# A nanobody against a Zoogloeaceae cupin, replacement by replacement

One glutamate stands out in the binding site of this cupin from Zoogloeaceae: it holds a negative charge on a strand beside a hydrophobic pocket of isoleucine, valine and tryptophan. Nearby, a loop displays aromatic rings followed by a largely acidic stretch. The binder is a 117-residue nanobody. All structures and binding effects here are computed predictions, not experimental findings.

Target sequence: MQGNLYAVEPAIRVEEAFSTLFANPVCRVERIVSFGHASPPGFWYEQDEDEWVVLLVGSAALAFADGRVLDLCAGDWTSLPARCRHRVESVSDDALWLAVHCRADEA

Starting nanobody: QVQLQESGGGLVEAGGSLRLSCLGSGLFSRYHQYGWFRQAPGKEREFVASIITSSGSTNYADSVKGRFTISRDNAKNTVYLQMSSLKPEDTAVYYCAGGKQYLPIVWGQGTQVTVSS

The predicted pose of the binder on its target:
């Protein structure tokens, strides 16, 4: 199987905004197309998996529970360890992400 | 895709209780969190409560702490808001919300809650 991450269909619908490109029992690779937004006040994301994510197109800012804001432009990546609480401060209309989620080690 | 449908709204006297339900369909299990927002006439939509899918951790607006409880039933793809000690200022349309990282919030259609004095 092959594909191109930049091949996004015009007028994509929200239900088509993320797709699983690869998955097995321990990891998942997703492509996500954002639609320009910010997380509403009080909404935070937290997950049990480790995540590595790259912004391929556009711009974004991620906010963290400690008040830090991470600005991203195309080509920038970051790691979000399991249970790292974060939210989308902003994301551009054209933003395109590749996210890798892996099962975190248990204590 | 996720679709959200609220139920359980209605008219209740001050001091009363209601339980709202939000039934999810589609990719419900892949969303990172769910929550409730409310909008009174002439006001902006405001945060009420949220629950994180993975940990079950909850967050509440100060105005509802101790009176409202959010919960989730994974087997039924349902999020609940138990409202107690209701006040007239709780009158609003209540919206269920679902969040997946990097995507816009998915909103339900809303359910009216009216608290009479």

Numbering is sequential along each chain, with no antibody scheme, which makes that glutamate the target's E51. Each trial is compared with the parent, the best design so far. Replacements are always in the binder, whose three binding loops are CDR1, CDR2 and CDR3.

## Trial 1: Q33W and L103S

In this model, Q33W with L103S appears to leave the binder far worse at binding the target. In the parent, Q33 of CDR1 lies against target F43 and Y45 and hydrogen-bonds to the backbone of W44, while L103 of CDR3 covers target A17, F18 and I32.

The variant cannot be placed reliably, so its contacts are unknown. Tryptophan may crowd the aromatic loop, or serine may leave a hydrophobic patch uncovered. The starting design remains the parent.

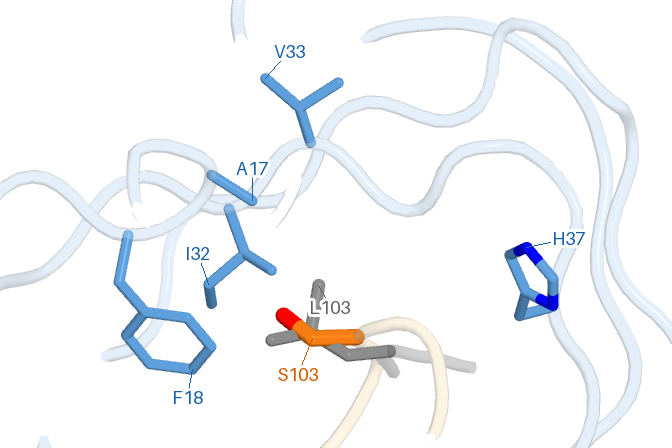
L103S beside target A17, F18, I32 and H37, with the old side chain gray, the new one orange and the target's residues blue. Only one of the repeated predictions is pictured each time, with dashes for its possible hydrogen bonds; the description keeps to bonds found in a majority of the models.

## Trial 2: S55Y, K100Y and Y102L

The model suggests that S55Y, K100Y and Y102L leave affinity lower than before. In CDR3, Y100 still touches target F18, but the lysine's salt bridge to target E30 becomes a hydrogen bond. L102 stays against target I32 and W97, yet loses V53 and the hydrogen bond to E51.

In CDR2, Y55 gains contact with target E46, D48 and R83, apparently too little to offset the CDR3 losses. None of the replacements is kept.

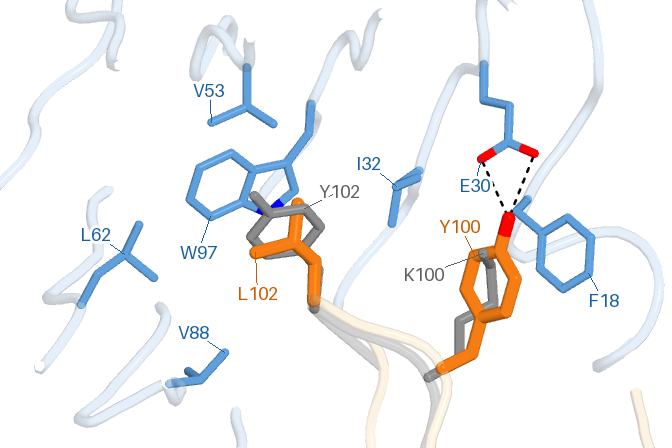
Y102L and K100Y with target F18, E30, I32, V53 and W97.

## Trial 3: S54K, Y102D and I105W

Predicted affinity for the S54K, Y102D and I105W variant goes down sharply. In the parent, S54 only grazes the target's acidic stretch, Y102 occupies the pocket, and I105 rests on target P40 and F43.

No dependable complex emerges, so any explanation rests on chemistry. Aspartate at 102 would remove the ring and bring a negative charge toward target E51, though the other replacements may also contribute. The parent stands.

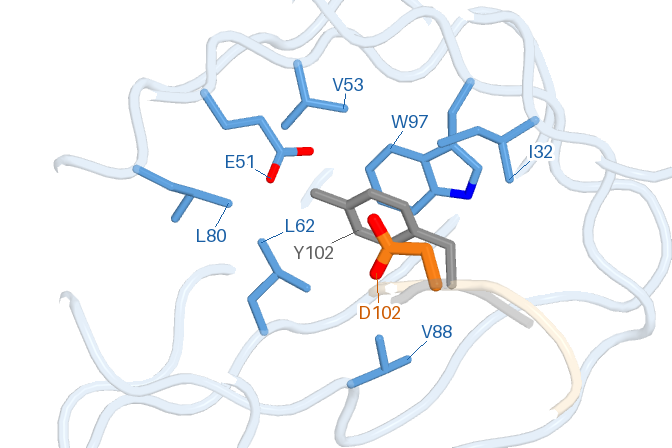
Y102D among target I32, E51, V53 and W97.

## Trial 4: H32N and Q101L

With H32N and Q101L, the binder's modelled hold on the target is looser. H32 of CDR1 touches target Y45 and hydrogen-bonds to Q47, whereas N32 makes no lasting contact. L101 lies against target Y45, H86, R87 and V88 but cannot reproduce glutamine's hydrogen bonds to E51 and H86.

Binder Y102 and L103 lose contacts too, suggesting that CDR3 sits less well. The pair is dropped.

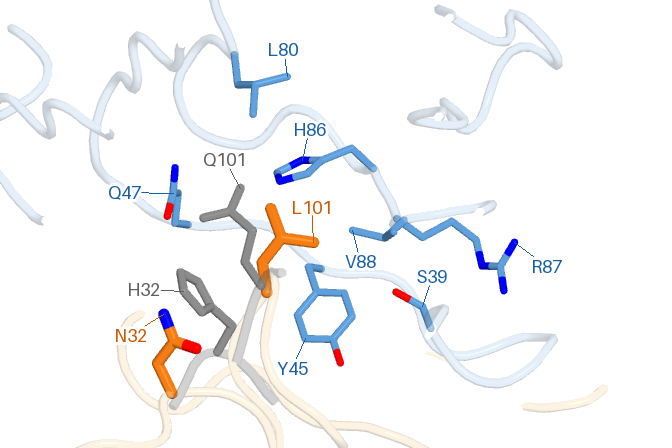
Q101L and H32N near target Y45, Q47, H86, R87 and V88.

## Trial 5: N59S, G98L and Y102H

N59S, G98L and Y102H together are expected to weaken binding. H102 keeps the tyrosine's partners, including target E51, and binder positions 59 and 98 have little contact before or after.

The direct contacts therefore do not explain the result. Indirect effects might, since binder L103 loses its backbone hydrogen bond to target H37 and binder K100 approaches the similarly charged target R28. The parent is unchanged.

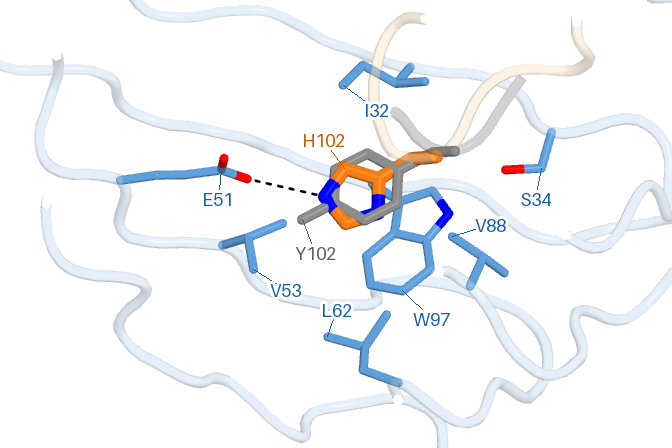
Y102H with target I32, S34, E51, V53 and W97.

## Trial 6: H32D, Q33L and Q101K

The prediction marks H32D, Q33L and Q101K as jointly affinity-enhancing. K101 turns glutamine's hydrogen bond with target E51 into a salt bridge, keeps the bond to H86, adds one to Q47, and lies along Y45. Lysine suits such a place because its hydrocarbon stem can cross a ring while its charged tip reaches an acid.

Binder D32 and L33 give up their predecessors' hydrogen bonds but stay on target Y45, with L33 also covering F43. The salt bridge is a plausible source of the gain, although nothing isolates it. All three replacements enter the new parent.

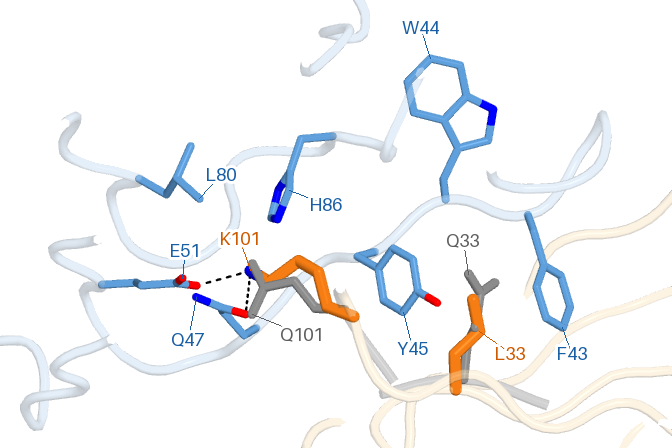
Q101K and Q33L with target F43, Y45, Q47, E51 and H86.

## Trial 7: I52M and S54R

In this model, I52M with S54R appears to make the nanobody better at binding. In CDR2, the longer, flexible M52 retains isoleucine's contacts with target Y45 and E46 and extends to Q47. Binder S55 also settles against target D48.

R54 touches target R28, a pairing of positive charges that does not obviously help, so the broader packing may be what matters. Both replacements are carried forward.

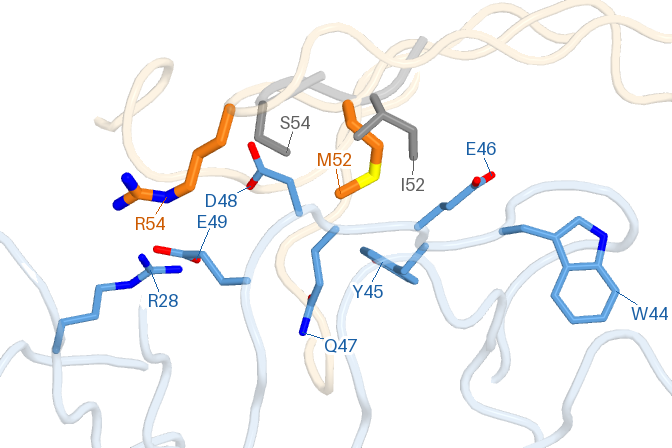
I52M and S54R near target R28, Y45, E46, Q47 and D48.

## Trial 8: K100R and I105T

The model suggests that K100R and I105T leave affinity higher than before. R100 preserves lysine's contact with target F18 and its salt bridge to E30, and the backbones of binder R100 and K101 now hydrogen-bond to target Y45. Further away, binder R54 gains a salt bridge to target E49.

T105 only skims the surface where isoleucine meets target H37, P40 and F43. A smaller residue may let the loop settle differently, but its effect cannot be separated from the arginine's. This variant becomes the parent.

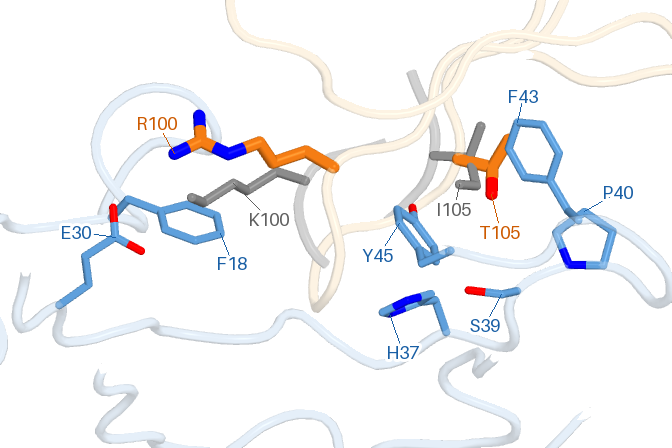
K100R and I105T with target F18, E30, P40, F43 and Y45.

## Trial 9: L33Q and A97S

Predicted affinity for the L33Q and A97S variant goes down. The restored Q33 still lies on target F43 and Y45 and hydrogen-bonds to the backbones of F43 and W44. S97 largely loses alanine's contact with target F43, and the CDR3 backbone bonds to target Y45 disappear.

Polar groups must shed water to enter an interface, and beside these rings the new hydrogen bonds may not repay that cost. The parent keeps L33 and A97.

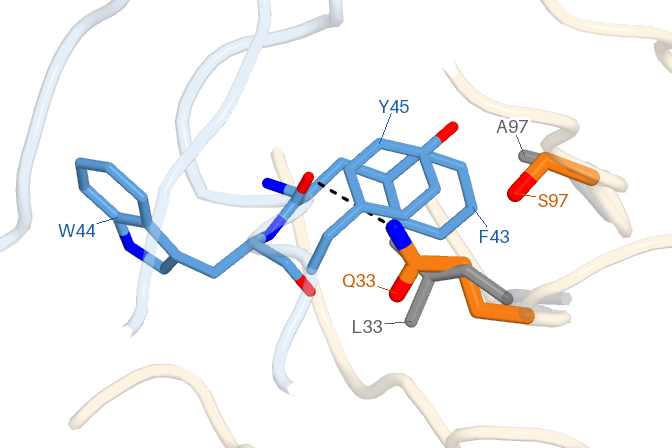
L33Q and A97S beside target F43, W44 and Y45.

## Trial 10: Y31L, Y34M and G99A

With Y31L, Y34M and G99A, the computed hold on the target is about the same. Old and new residues alike at most brush the target: position 31 near V14, and positions 34 and 99 near F43.

The CDR3 backbone bonds to target Y45 vanish here too, which cautions against blaming trial 9 on their loss alone. The replacements are not adopted.

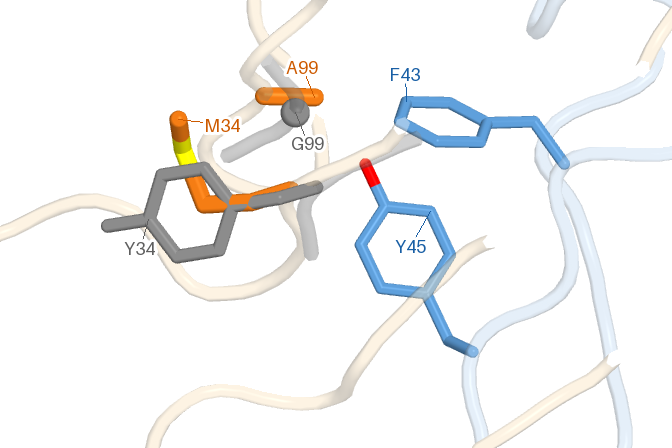
G99A and Y34M near target F43 and Y45.

## Trial 11: G35L and M52H

G35L with M52H is expected to weaken binding greatly. L35 puts a side chain against target F43 where glycine has none. H52 retains contact with target Y45 and Q47 and hydrogen-bonds to the backbone of E46.

These contacts look reasonable locally, but the whole binder shifts, and its F37 and S50 come away from target F43. Leucine may be wedging into a space that is already full. The parent stays.

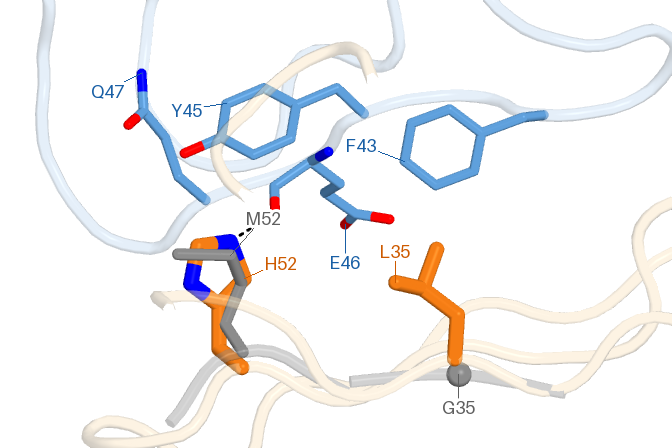
M52H and G35L with target F43, Y45, E46 and Q47, the old binder overlaid on the new pose.

## Trial 12: N59V, G99D and L103I

The prediction classes N59V, G99D and L103I together as affinity-reducing. V59 cannot make asparagine's hydrogen bonds to target R85 and the G42 backbone. I103, branched nearer its backbone than leucine, keeps target F18 but loses A17 and F35.

D99 gains hydrogen bonds to target H37 and Y45, though placing a charge against aromatic rings may carry its own cost. Any of the three could contribute, and none is retained.

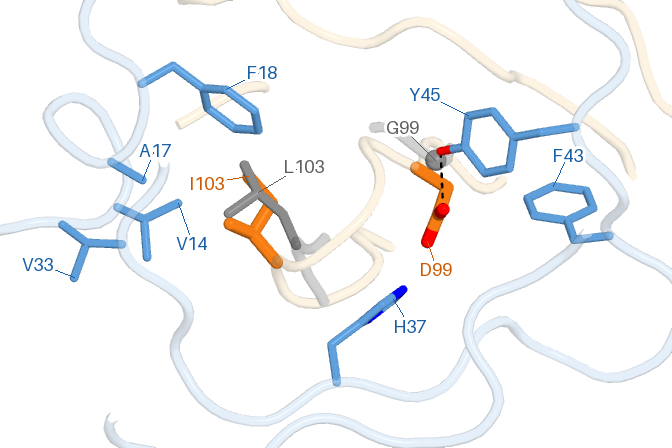
L103I and G99D with target A17, F18, H37, F43 and Y45.

## Trial 13: M52N, G99Y and P104H

In this model, M52N, G99Y and P104H appear to leave the nanobody worse at binding. Y99 spreads along the target loop from H37 to P40 and onto F43 and Y45. H104 keeps proline's partners, target F35 and H37, and adds V14.

Meanwhile, the shorter N52 surrenders nearly all of methionine's packing, and binder K101 no longer rests against target H86. The added surface seems not to compensate, and the parent is kept.

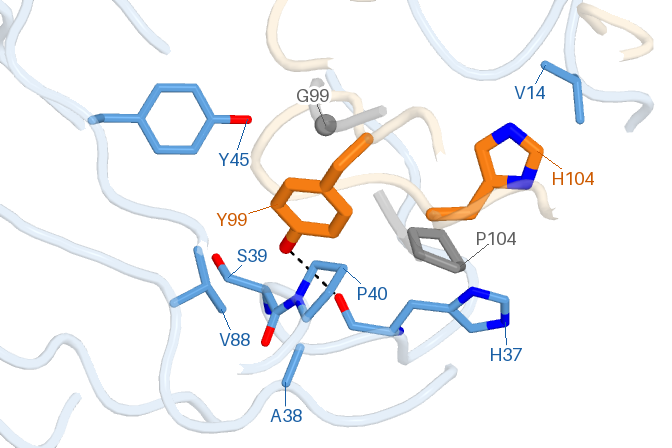
G99Y and P104H near target V14, H37, A38, S39, P40 and Y45.

## Trial 14: L33Y and M52I

The model suggests that L33Y and M52I lower affinity. Y33 meets the same target rings as leucine, F43 and Y45. I52 also lies on those rings, giving up methionine's reach to target E46 and Q47.

Binder F37 and A97 lose contact with target F43, so added bulk there may displace existing partners. Neither replacement goes forward.

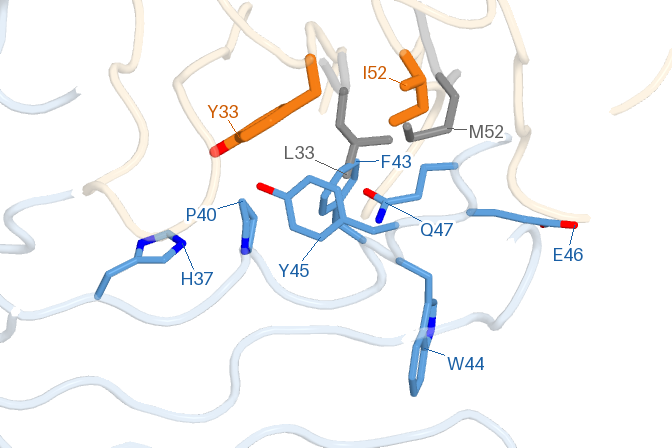
M52I and L33Y with target F43, Y45, E46 and Q47.

## Trial 15: Y34F, N59Y and Y102T

Predicted affinity for the Y34F, N59Y and Y102T variant falls. T102 hydrogen-bonds to target S34 and touches W97, but lacks tyrosine's reach to I32, V88 and E51. Y59 lies against target W44 and R85 without asparagine's hydrogen bonds, while binder position 34 remains marginal.

An underfilled pocket is a likely contributor, though position 59 may share the blame. The parent is unchanged.

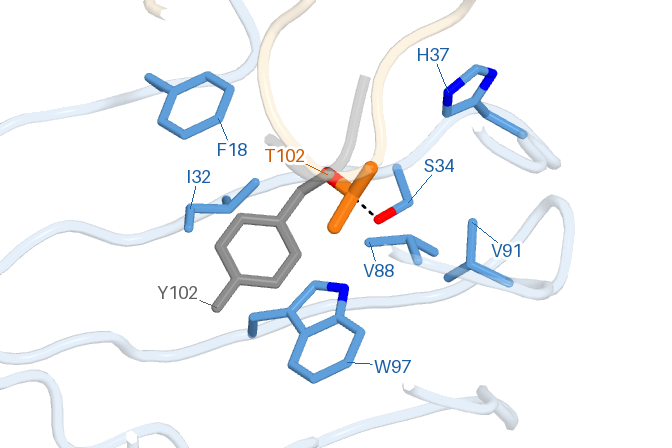
Y102T among target I32, S34, V88 and W97.

## Trial 16: R30S and Y34M

With R30S and Y34M, the modelled hold is neither clearly tighter nor looser. R30 forms a salt bridge with target E30 in the starting design, but in this parent it only grazes target E15, so serine has little to lose. M34, like tyrosine, scarcely reaches target F43.

Binder N59 loses its bond to the target G42 backbone without evident cost, as also happens in trial 10. The parent is retained.

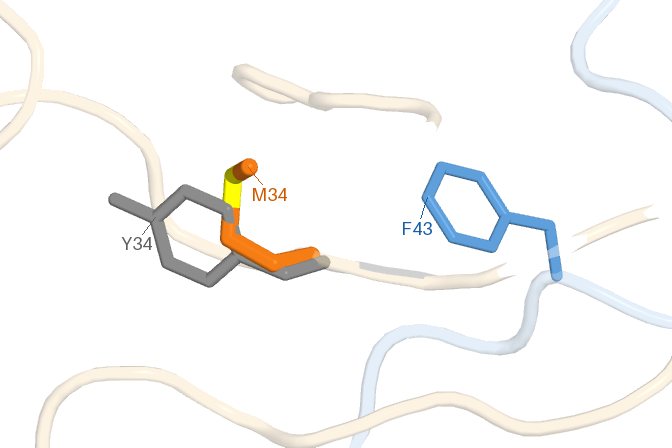
Y34M beside target F43.

## The resulting design

The best design overall comes from trial 8 and carries H32D, Q33L, I52M, S54R, K100R, Q101K and I105T. It is predicted to bind far better than the start, and its interface is modelled with confidence.

Final sequence: QVQLQESGGGLVEAGGSLRLSCLGSGLFSRYDLYGWFRQAPGKEREFVASIMTRSGSTNYADSVKGRFTISRDNAKNTVYLQMSSLKPEDTAVYYCAGGRKYLPTVWGQGTQVTVSS

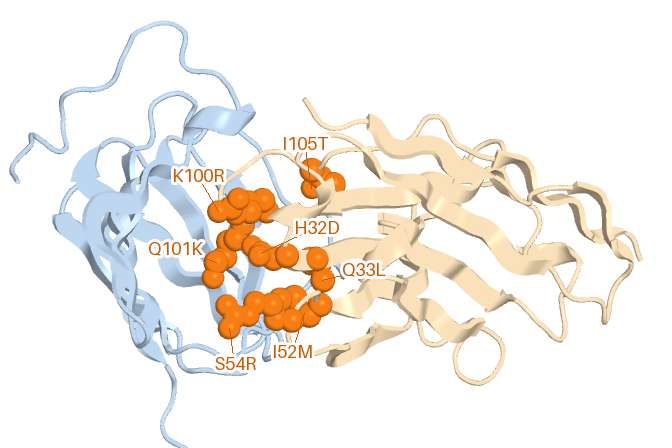
The whole final complex, with the target pale blue, the binder pale orange and side chains that differ from the start as orange spheres.

## What this target wants from a binder

Because the replacements come in groups, preferences at single positions are inferences. In CDR3, the predictions favor positive side chains facing the target's acids: arginine at 100 for E30 and lysine at 101 for E51. They favor tyrosine at 102, which both fills the pocket and bonds to target E51, and leucine at 103 over target A17, F18 and F35.

Around target F43 and Y45, the predictions favor nonpolar side chains of measured size: leucine at 33, flexible methionine at 52 and alanine at 97, supported by the binder's framework F37 and F47. Binder positions 35, 99 and 105 stay small. At the rim, binder R54 and N59 supply polar partners for target E49 and R85, while binder positions 30, 31 and 34 tolerate the changes in trials 10 and 16.

The predictions disfavor designs that replace Y102, shorten M52, remove the charge at 100 or crowd target F43, even when they gain contacts elsewhere.